# Fitting a minibinder to a response regulator

How can a small helical protein cover a surface that mixes oily side chains with charges and exposed backbone? Nonpolar groups favor burial, while polar groups need partners to replace the water they lose. That is the problem posed by this site on a *Desulfomonile tiedjei* response regulator with CheY-like receiver, AAA-type ATPase and DNA-binding domains. The sequence shown may be only part of the protein.

Target: MDDQSILEHKRLLVVDDEADVLDIIKEQFPNTIVITGQTFETALELIENENFDLAILDIMGVNGFELLKSCRARHLPAAMLTARAINVESINEAIREGAVSFLPKEELGRLPELVAEILTELEQGRTHWAKLFERFGSYFKNKLGITWKNLEKPQYPGYY

Starting binder, 63 residues in three helices: PTLLEEYKEELEELGGAPLRIFLFRFEAVLREFEARGGSEEDKEVIKFTKDLIEIVENLIANQ

Structure prediction before any mutation:
């Protein structure tokens, strides 16, 4: 499998407030330009002043939802880096703001494979999953019966 | 075909990036139903959601 070839000459922005996480991620991408930010302010400056093929945003530690909005405004595809124990409201908010995928912090050693999948799918222009996402949202809202109104109006992702 | 089978067919058309979106959401939904507890309808939704998670995990593993 030659999934690393799509990574060559790509520029990734990775934002996380934990330096150890950033170090682990950078080591996974020897043939890719990886630019890191540890704070919201540093990351925002990078988003506004440099070009990237994909942003990987820590959802919890650096105001990742506001960074996601900035990425969307700049047409920068963004995936959310998060623990699998994330709550439903946070997932739905990320999708409403245009996140193109979620990446598990429990599987940092697989990030090159996962990022290559995202980049490949962005080049193919796949956008077909949003309606299925809405149908599942409606099903679970009906069964939960309470707090899921933000699932009723998902934005189509900036998924390319 | 069952509802589960219909959803499985639609999920099979997706690449890994959107499959991970569904996986994260199904896992979060499962936790909410399990924390709520109790009713027979909740138990049915829990089983349905667990079946969806297994389907997505297998699809991701076979990418």
């Amino acid at each position: 499998m030659d999934d690393q070839s799509i990574l060559e000459h790509k520029r990734l922005l990775v934002v996380d407030d934990e330096a150890d996480v950033l170090d682990i991620i950078k080591e996974q991408f020897p043939n890719t330009i990886v630019i890191t930010g540890q704070t919201f302010e540093t990351a925002l400056e990078l988003i506004e002043n440099e070009n990237f093929d994909l942003a990987i945003l820590d959802i919890m530690g650096v105001n990742g939802f506001e960074l996601l909005k900035s990425c969307r405004a700049r047409h920068l595809p963004a995936a959310m880096l998060t623990a699998r124990a994330i709550n439903v409201e946070s997932i739905n908010e990320a999708i409403r703001e245009g996140a193109v995928s979620f990446l598990p912090k429990e599987e940092l050693g697989r990030l090159p494979e996962l990022v290559a999948e995202i980049l490949t799918e962005l080049e193919q222009g796949r956008t077909h999953w949003a309606k299925l996402f809405e149908r599942f949202g409606s099903y679970f809202k009906n069964k939960l019966g309470i707090t899921w109104k933000n699932l009723e109006k998902p934005q189509y992702p900036g998924y390319y | 075909p069952t509802l589960l089978e219909e959803y499985k067919e639609e999920l099979e058309e997706l690449g890994g990036a959107p499959l991970r979106i569904f996986l994260f959401r199904f896992e979060a939904v499962l936790r909410e139903f399990e924390a709520r507890g109790g009713s027979e309808e909740d138990k049915e939704v829990i089983k349905f959601t667990k079946d969806l998670i297994e389907i997505v995990e297998n699809l991701i593993a076979n990418q």

All structures and outcomes here are computed predictions, untested by experiment. Each mutant carries one edit to the binder and is compared with the best design so far.

## 1. Tyr7 to Met

What happens when a flexible side chain replaces this ring in helix 1?

Prediction: The modelled interaction gets weaker, and the starting design stays. Tyr7 rests on the target's Leu132 and Phe136, but the mutant cannot be placed reliably. The ring may help steady the starting interface, though no contacts are available to confirm this.

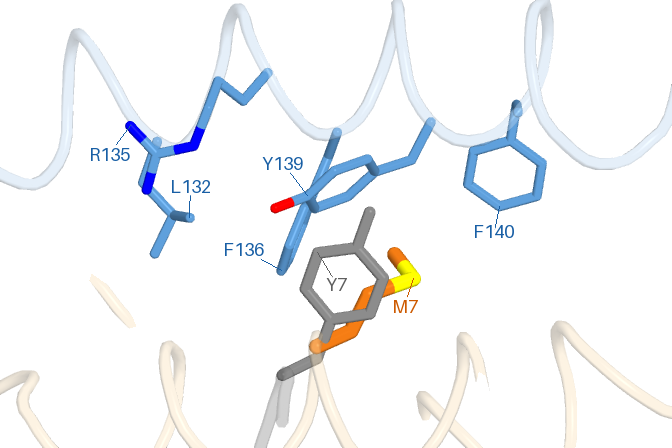
Tyr7 to Met near the target's Leu132 and Phe136, with the old side chain gray, the new one orange and target residues blue. Only one of the repeated predictions is pictured each time, with dashes for its possible hydrogen bonds; the discussion ignores those that don't recur across predictions.

## 2. Ala17 to Val

How does a branched side chain fare early in helix 2?

Prediction: It weakens the modelled interaction and is dropped. Ala17 touches the target's Ile118, with backbone hydrogen bonds linking it to Ser101 and Glu121. The mutant's position is uncertain, so crowding by valine is only a plausible explanation.

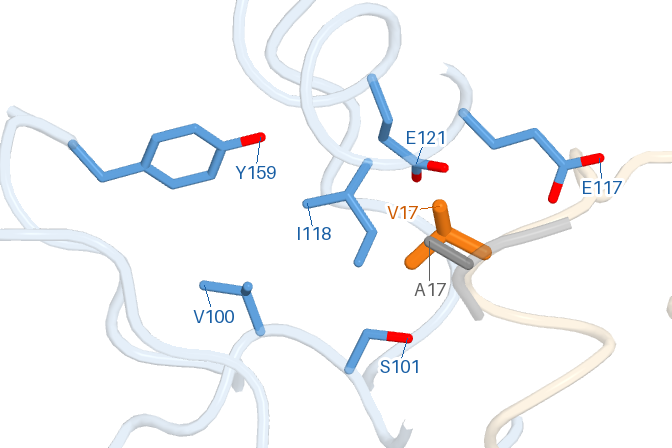
Ala17 to Val near the target's Ser101, Ile118 and Glu121.

## 3. Gly16 to Lys

What follows from adding a long, positive side chain at the start of helix 2?

Prediction: The modelled interaction becomes much stronger, and Lys16 is carried forward. Glycine offers a backbone hydrogen bond to the target's Glu121, whereas lysine lies against Glu117. Binder Ala17 trades its backbone hydrogen bonds for packing on both glutamates, and binder Leu3 reaches the target's Tyr139, although binder Ile21 loses the target's Ile95. Replacing flexible glycine may seat the helix better, so charge need not be the cause.

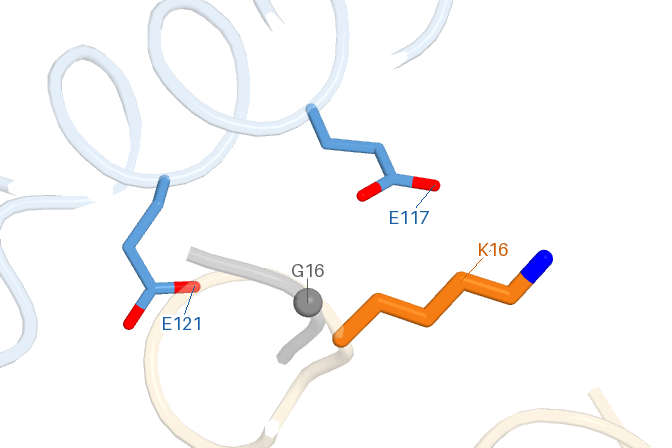
Gly16 to Lys beside the target's Glu117 and Glu121.

## 4. Arg31 to Trp

What does exchanging arginine for a broad ring do in helix 2?

Prediction: A much weaker modelled interaction results, so Arg31 stays. Arginine hydrogen-bonds to the target's loop backbone at Arg84 and Ile86. Tryptophan keeps only the contact with Ala85, and binder Phe24 loses the target's Ile86. This loop appears to need hydrogen-bond donors more than extra nonpolar surface.

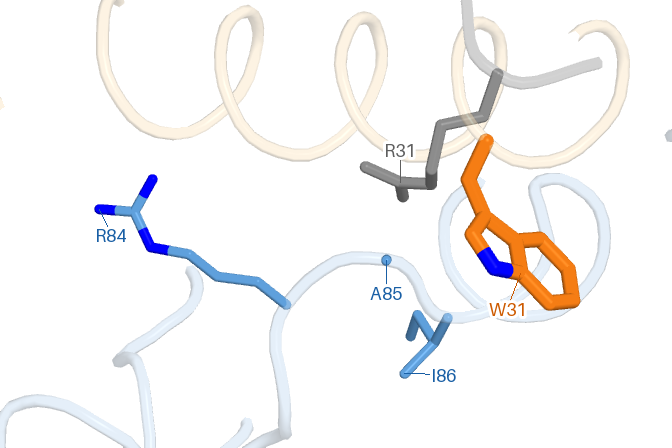
Arg31 to Trp beside the target's Arg84, Ala85 and Ile86.

## 5. Glu10 to Asp

Does shortening this acid in helix 1 matter?

Prediction: Here the modelled interaction weakens, and the edit is discarded. Both acids touch the target's Leu132 and form a salt bridge with Arg135, so local contacts do not explain the result. Elsewhere, binder Leu11 and Phe22 lose the target's Phe136 while Val29 gains it, hinting at a shift in packing.

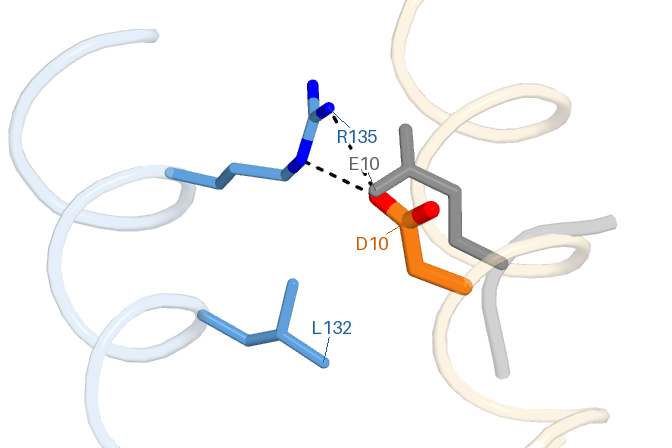
Glu10 to Asp with the target's Leu132 and Arg135.

## 6. Ala28 to Phe

What is the effect of an aromatic ring at this helix 2 position?

Prediction: The modelled interaction is far weaker, and alanine remains. Its methyl group sits against the target's Val88. The mutant has no dependable binding arrangement, possibly because the ring holds the helix away from the target.

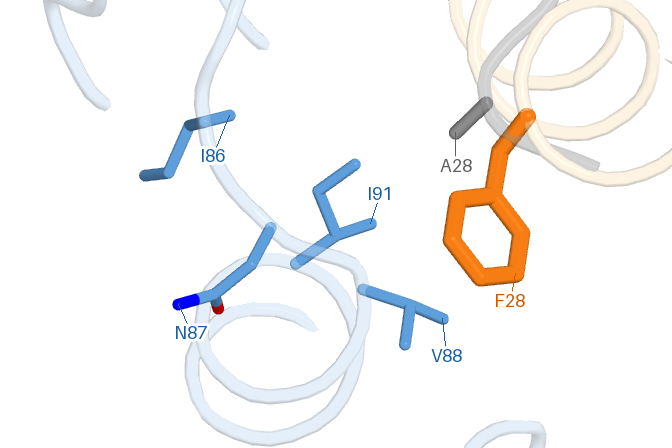
Ala28 to Phe near the target's Ile86, Val88 and Ile91.

## 7. Leu3 to Lys

How does a charge near the beginning of helix 1 affect the design?

Prediction: The modelled interaction is about the same, so Leu3 stays. Leucine leans on the target's Tyr139, which lysine only grazes. This peripheral contact seems to contribute little.

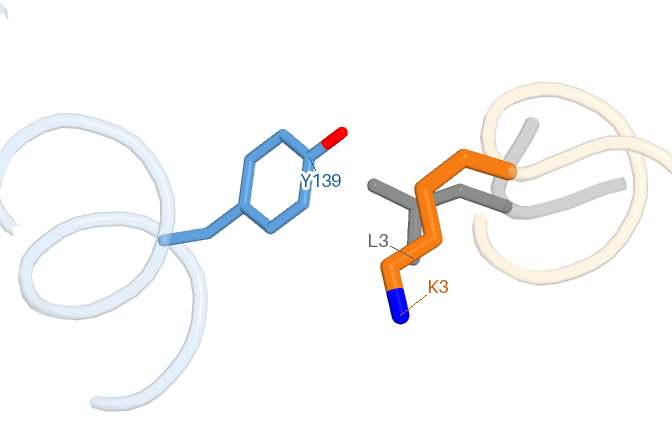
Leu3 to Lys beside the target's Tyr139.

## 8. Ala28 to Val

How does valine compare with alanine here?

Prediction: Valine makes the modelled interaction much weaker and is not kept. It retains the target's Val88 and reaches Ile91, but binder Phe24 loses the target's Pro104, and binder Arg31 loses Ala85 and its hydrogen bond to Ile86. Taken with the phenylalanine mutant, this suggests that bulk here displaces useful neighbors.

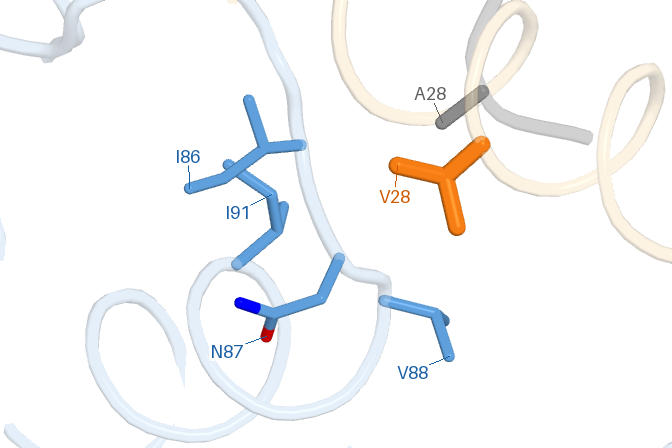
Ala28 to Val near the target's Ile86, Val88 and Ile91.

## 9. Arg25 to Tyr

What happens when an aromatic side chain replaces this charge midway along helix 2?

Prediction: The modelled interaction gets stronger, and Tyr25 joins the best design so far. Arginine touches the target's Ile91, Phe133 and Trp148, and hydrogen-bonds to Asn92 and the Phe133 backbone. Tyrosine instead nestles against Phe133, Phe136 and Phe140. A ring probably suits this aromatic cluster better than a charge that is costly to bury, even with those hydrogen bonds gone.

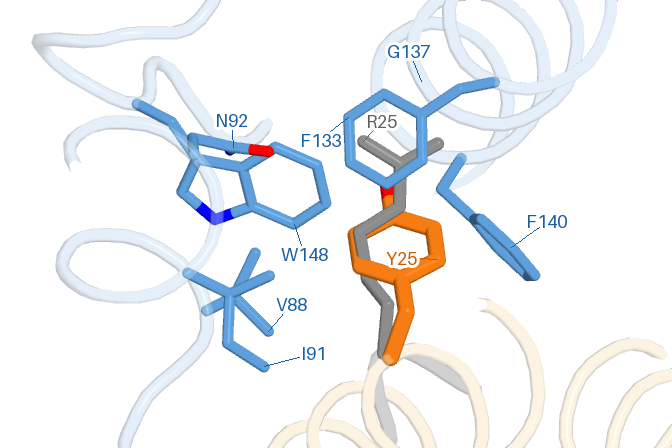
Arg25 to Tyr among the target's Asn92, Phe133, Phe140 and Trp148.

## 10. Pro18 to Ser

What does a hydroxyl group do near the start of helix 2?

Prediction: The modelled interaction hardly changes, and proline is retained. Both residues touch the target's Trp129, and serine replaces packing on Glu121 with hydrogen bonds to Glu121 and Arg126. These may merely replace bonds to water, or be offset by binder Arg20 losing its salt bridge to the target's Glu113.

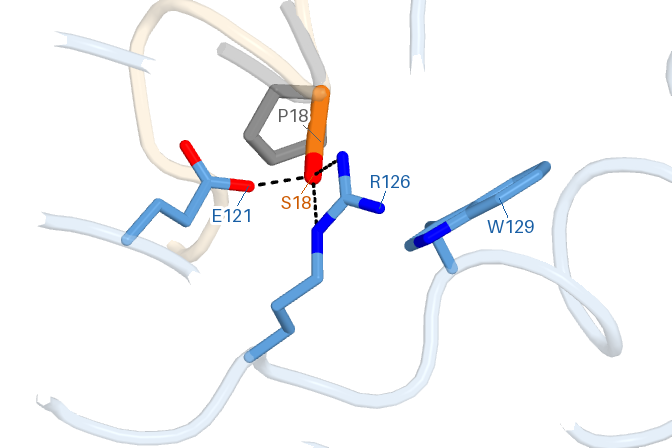
Pro18 to Ser with the target's Glu121, Arg126 and Trp129.

## 11. Glu13 to Lys

Does reversing a charge at the end of helix 1 matter?

Prediction: It leaves the modelled interaction essentially unchanged and is not adopted. Glutamate only brushes the target's His128, and lysine finds no lasting partner. Binder Glu10 also loses its salt bridge to the target's Arg135, suggesting that this pairing is dispensable.

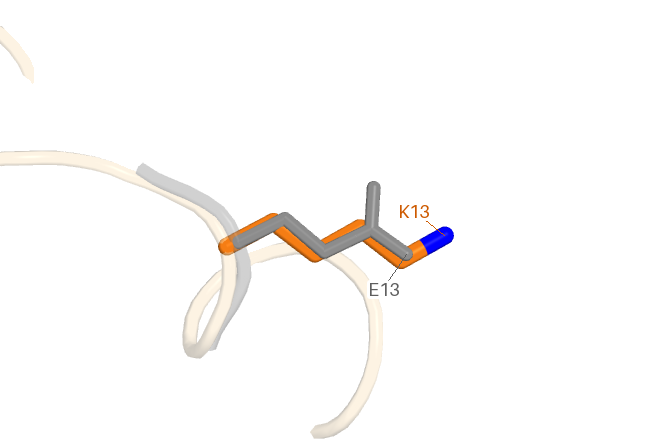
Glu13 to Lys, with no target residue close enough to be drawn.

## 12. Phe48 to Tyr

What comes of adding a hydroxyl to this ring in helix 3?

Prediction: There is no clear change in the modelled interaction, so Phe48 stays. Either ring lies against the target's Tyr139, and the hydroxyl gains no hydrogen bond to the target. The shared ring presumably does the work.

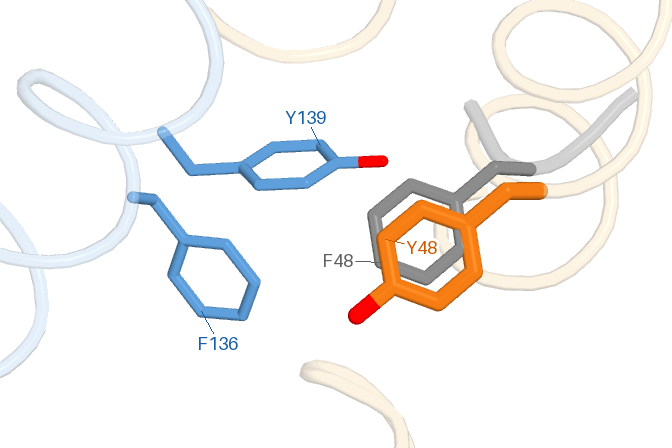
Phe48 to Tyr near the target's Phe136 and Tyr139.

## 13. Phe33 to Val

How does a smaller nonpolar side chain fare late in helix 2?

Prediction: The modelled interaction strengthens, and Val33 is carried forward. Valine preserves phenylalanine's contact with the target's Leu144, which Val45 in binder helix 3 now reaches too. Removing the ring may let both helices settle around that leucine.

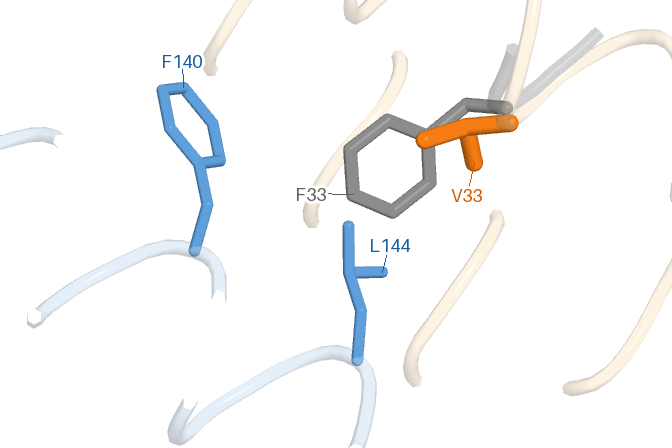
Phe33 to Val beside the target's Phe140 and Leu144.

## 14. Glu10 to Asp

What does the shorter acid do now that Tyr25 and Val33 are present?

Prediction: This time the modelled interaction holds steady, and Glu10 stays. Contacts with the target's Leu132 and Arg135 again persist, now without the rearrangement around Phe136. The earlier penalty may therefore depend on the rest of the interface.

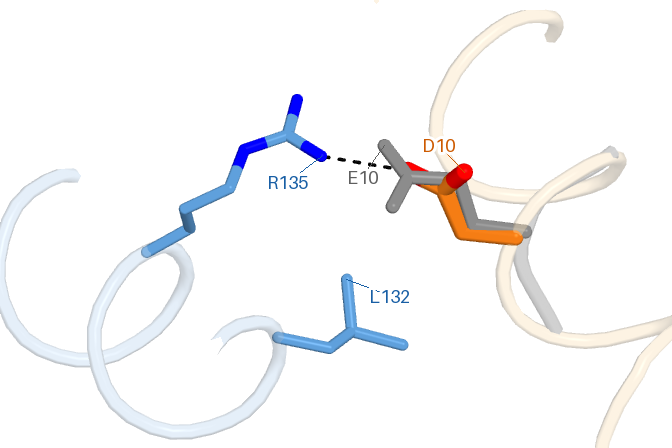
Glu10 to Asp beside the target's Leu132 and Arg135.

## 15. Tyr7 to Met

How does methionine fare in a binder carrying Lys16, Tyr25 and Val33?

Prediction: The modelled interaction stays about level, and tyrosine is kept. Methionine gives up the target's Leu132 but still touches Arg135 and Phe136. Unlike the starting design, this binder may be anchored well enough elsewhere to spare the ring.

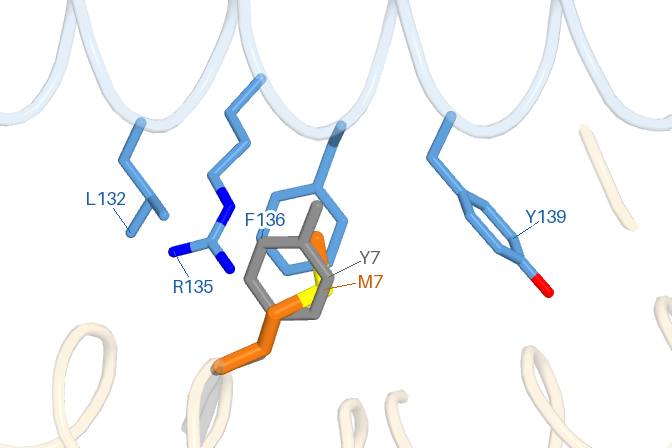
Tyr7 to Met near the target's Leu132, Arg135 and Phe136.

## 16. Lys16 to Asn

What follows when a shorter, neutral side chain takes this position?

Prediction: Little changes in the modelled interaction, so Lys16 remains. In the best design so far, lysine forms a salt bridge with the target's Asp2 and rests on Glu117. Asparagine loses the bridge but keeps Glu117 and hydrogen-bonds to it. The earlier gain thus seems to come from replacing glycine and reaching Glu117, with positive charge optional.

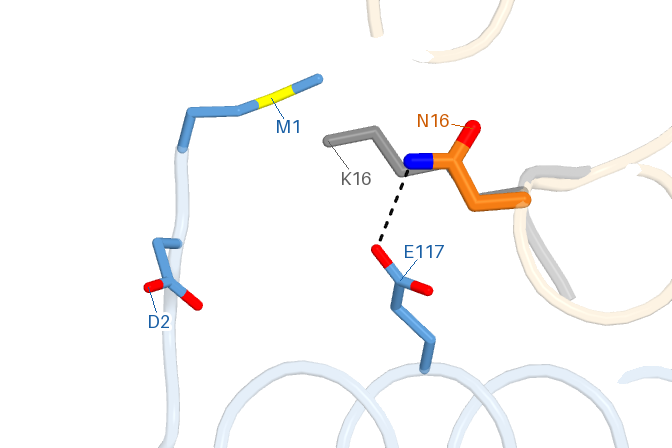
Lys16 to Asn near the target's Asp2 and Glu117.

## What this target wants from a binder

The best design overall combines Gly16 to Lys, Arg25 to Tyr and Phe33 to Val. Its interface is predicted with confidence, and its modelled interaction is much stronger than the starting design's.

Final binder: PTLLEEYKEELEELGKAPLRIFLFYFEAVLREVEARGGSEEDKEVIKFTKDLIEIVENLIANQ

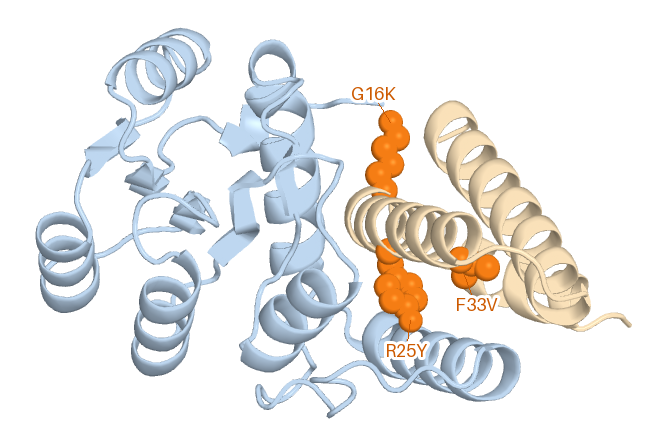
The final complex, with the target pale blue, the binder pale orange and the side chains that differ from the start as orange spheres.

The predictions favor a nonpolar face on helix 2. Binder Ile21 and Phe24 cover the target's Phe102, while binder Phe22, Tyr25, Phe26 and Val29 meet its aromatic patch of Trp129, Phe133, Phe136, Phe140 and Trp148. Of these binder positions only 25 is varied, and there tyrosine is preferred to arginine.

Around that core, the predictions favor lysine or asparagine at binder position 16 facing the target's Glu117, arginine at 31 for the target's loop backbone, and a compact nonpolar residue at 33 beside the target's Leu144. Positions 3, 13, 18 and 48 tolerate the substitutions tried, while 7 and 10 do so only in the improved binder.

The predictions argue against glycine at 16, tryptophan at 31, and enlarging Ala17 or, especially, Ala28, where a small side chain appears to let the helix lie close to the target.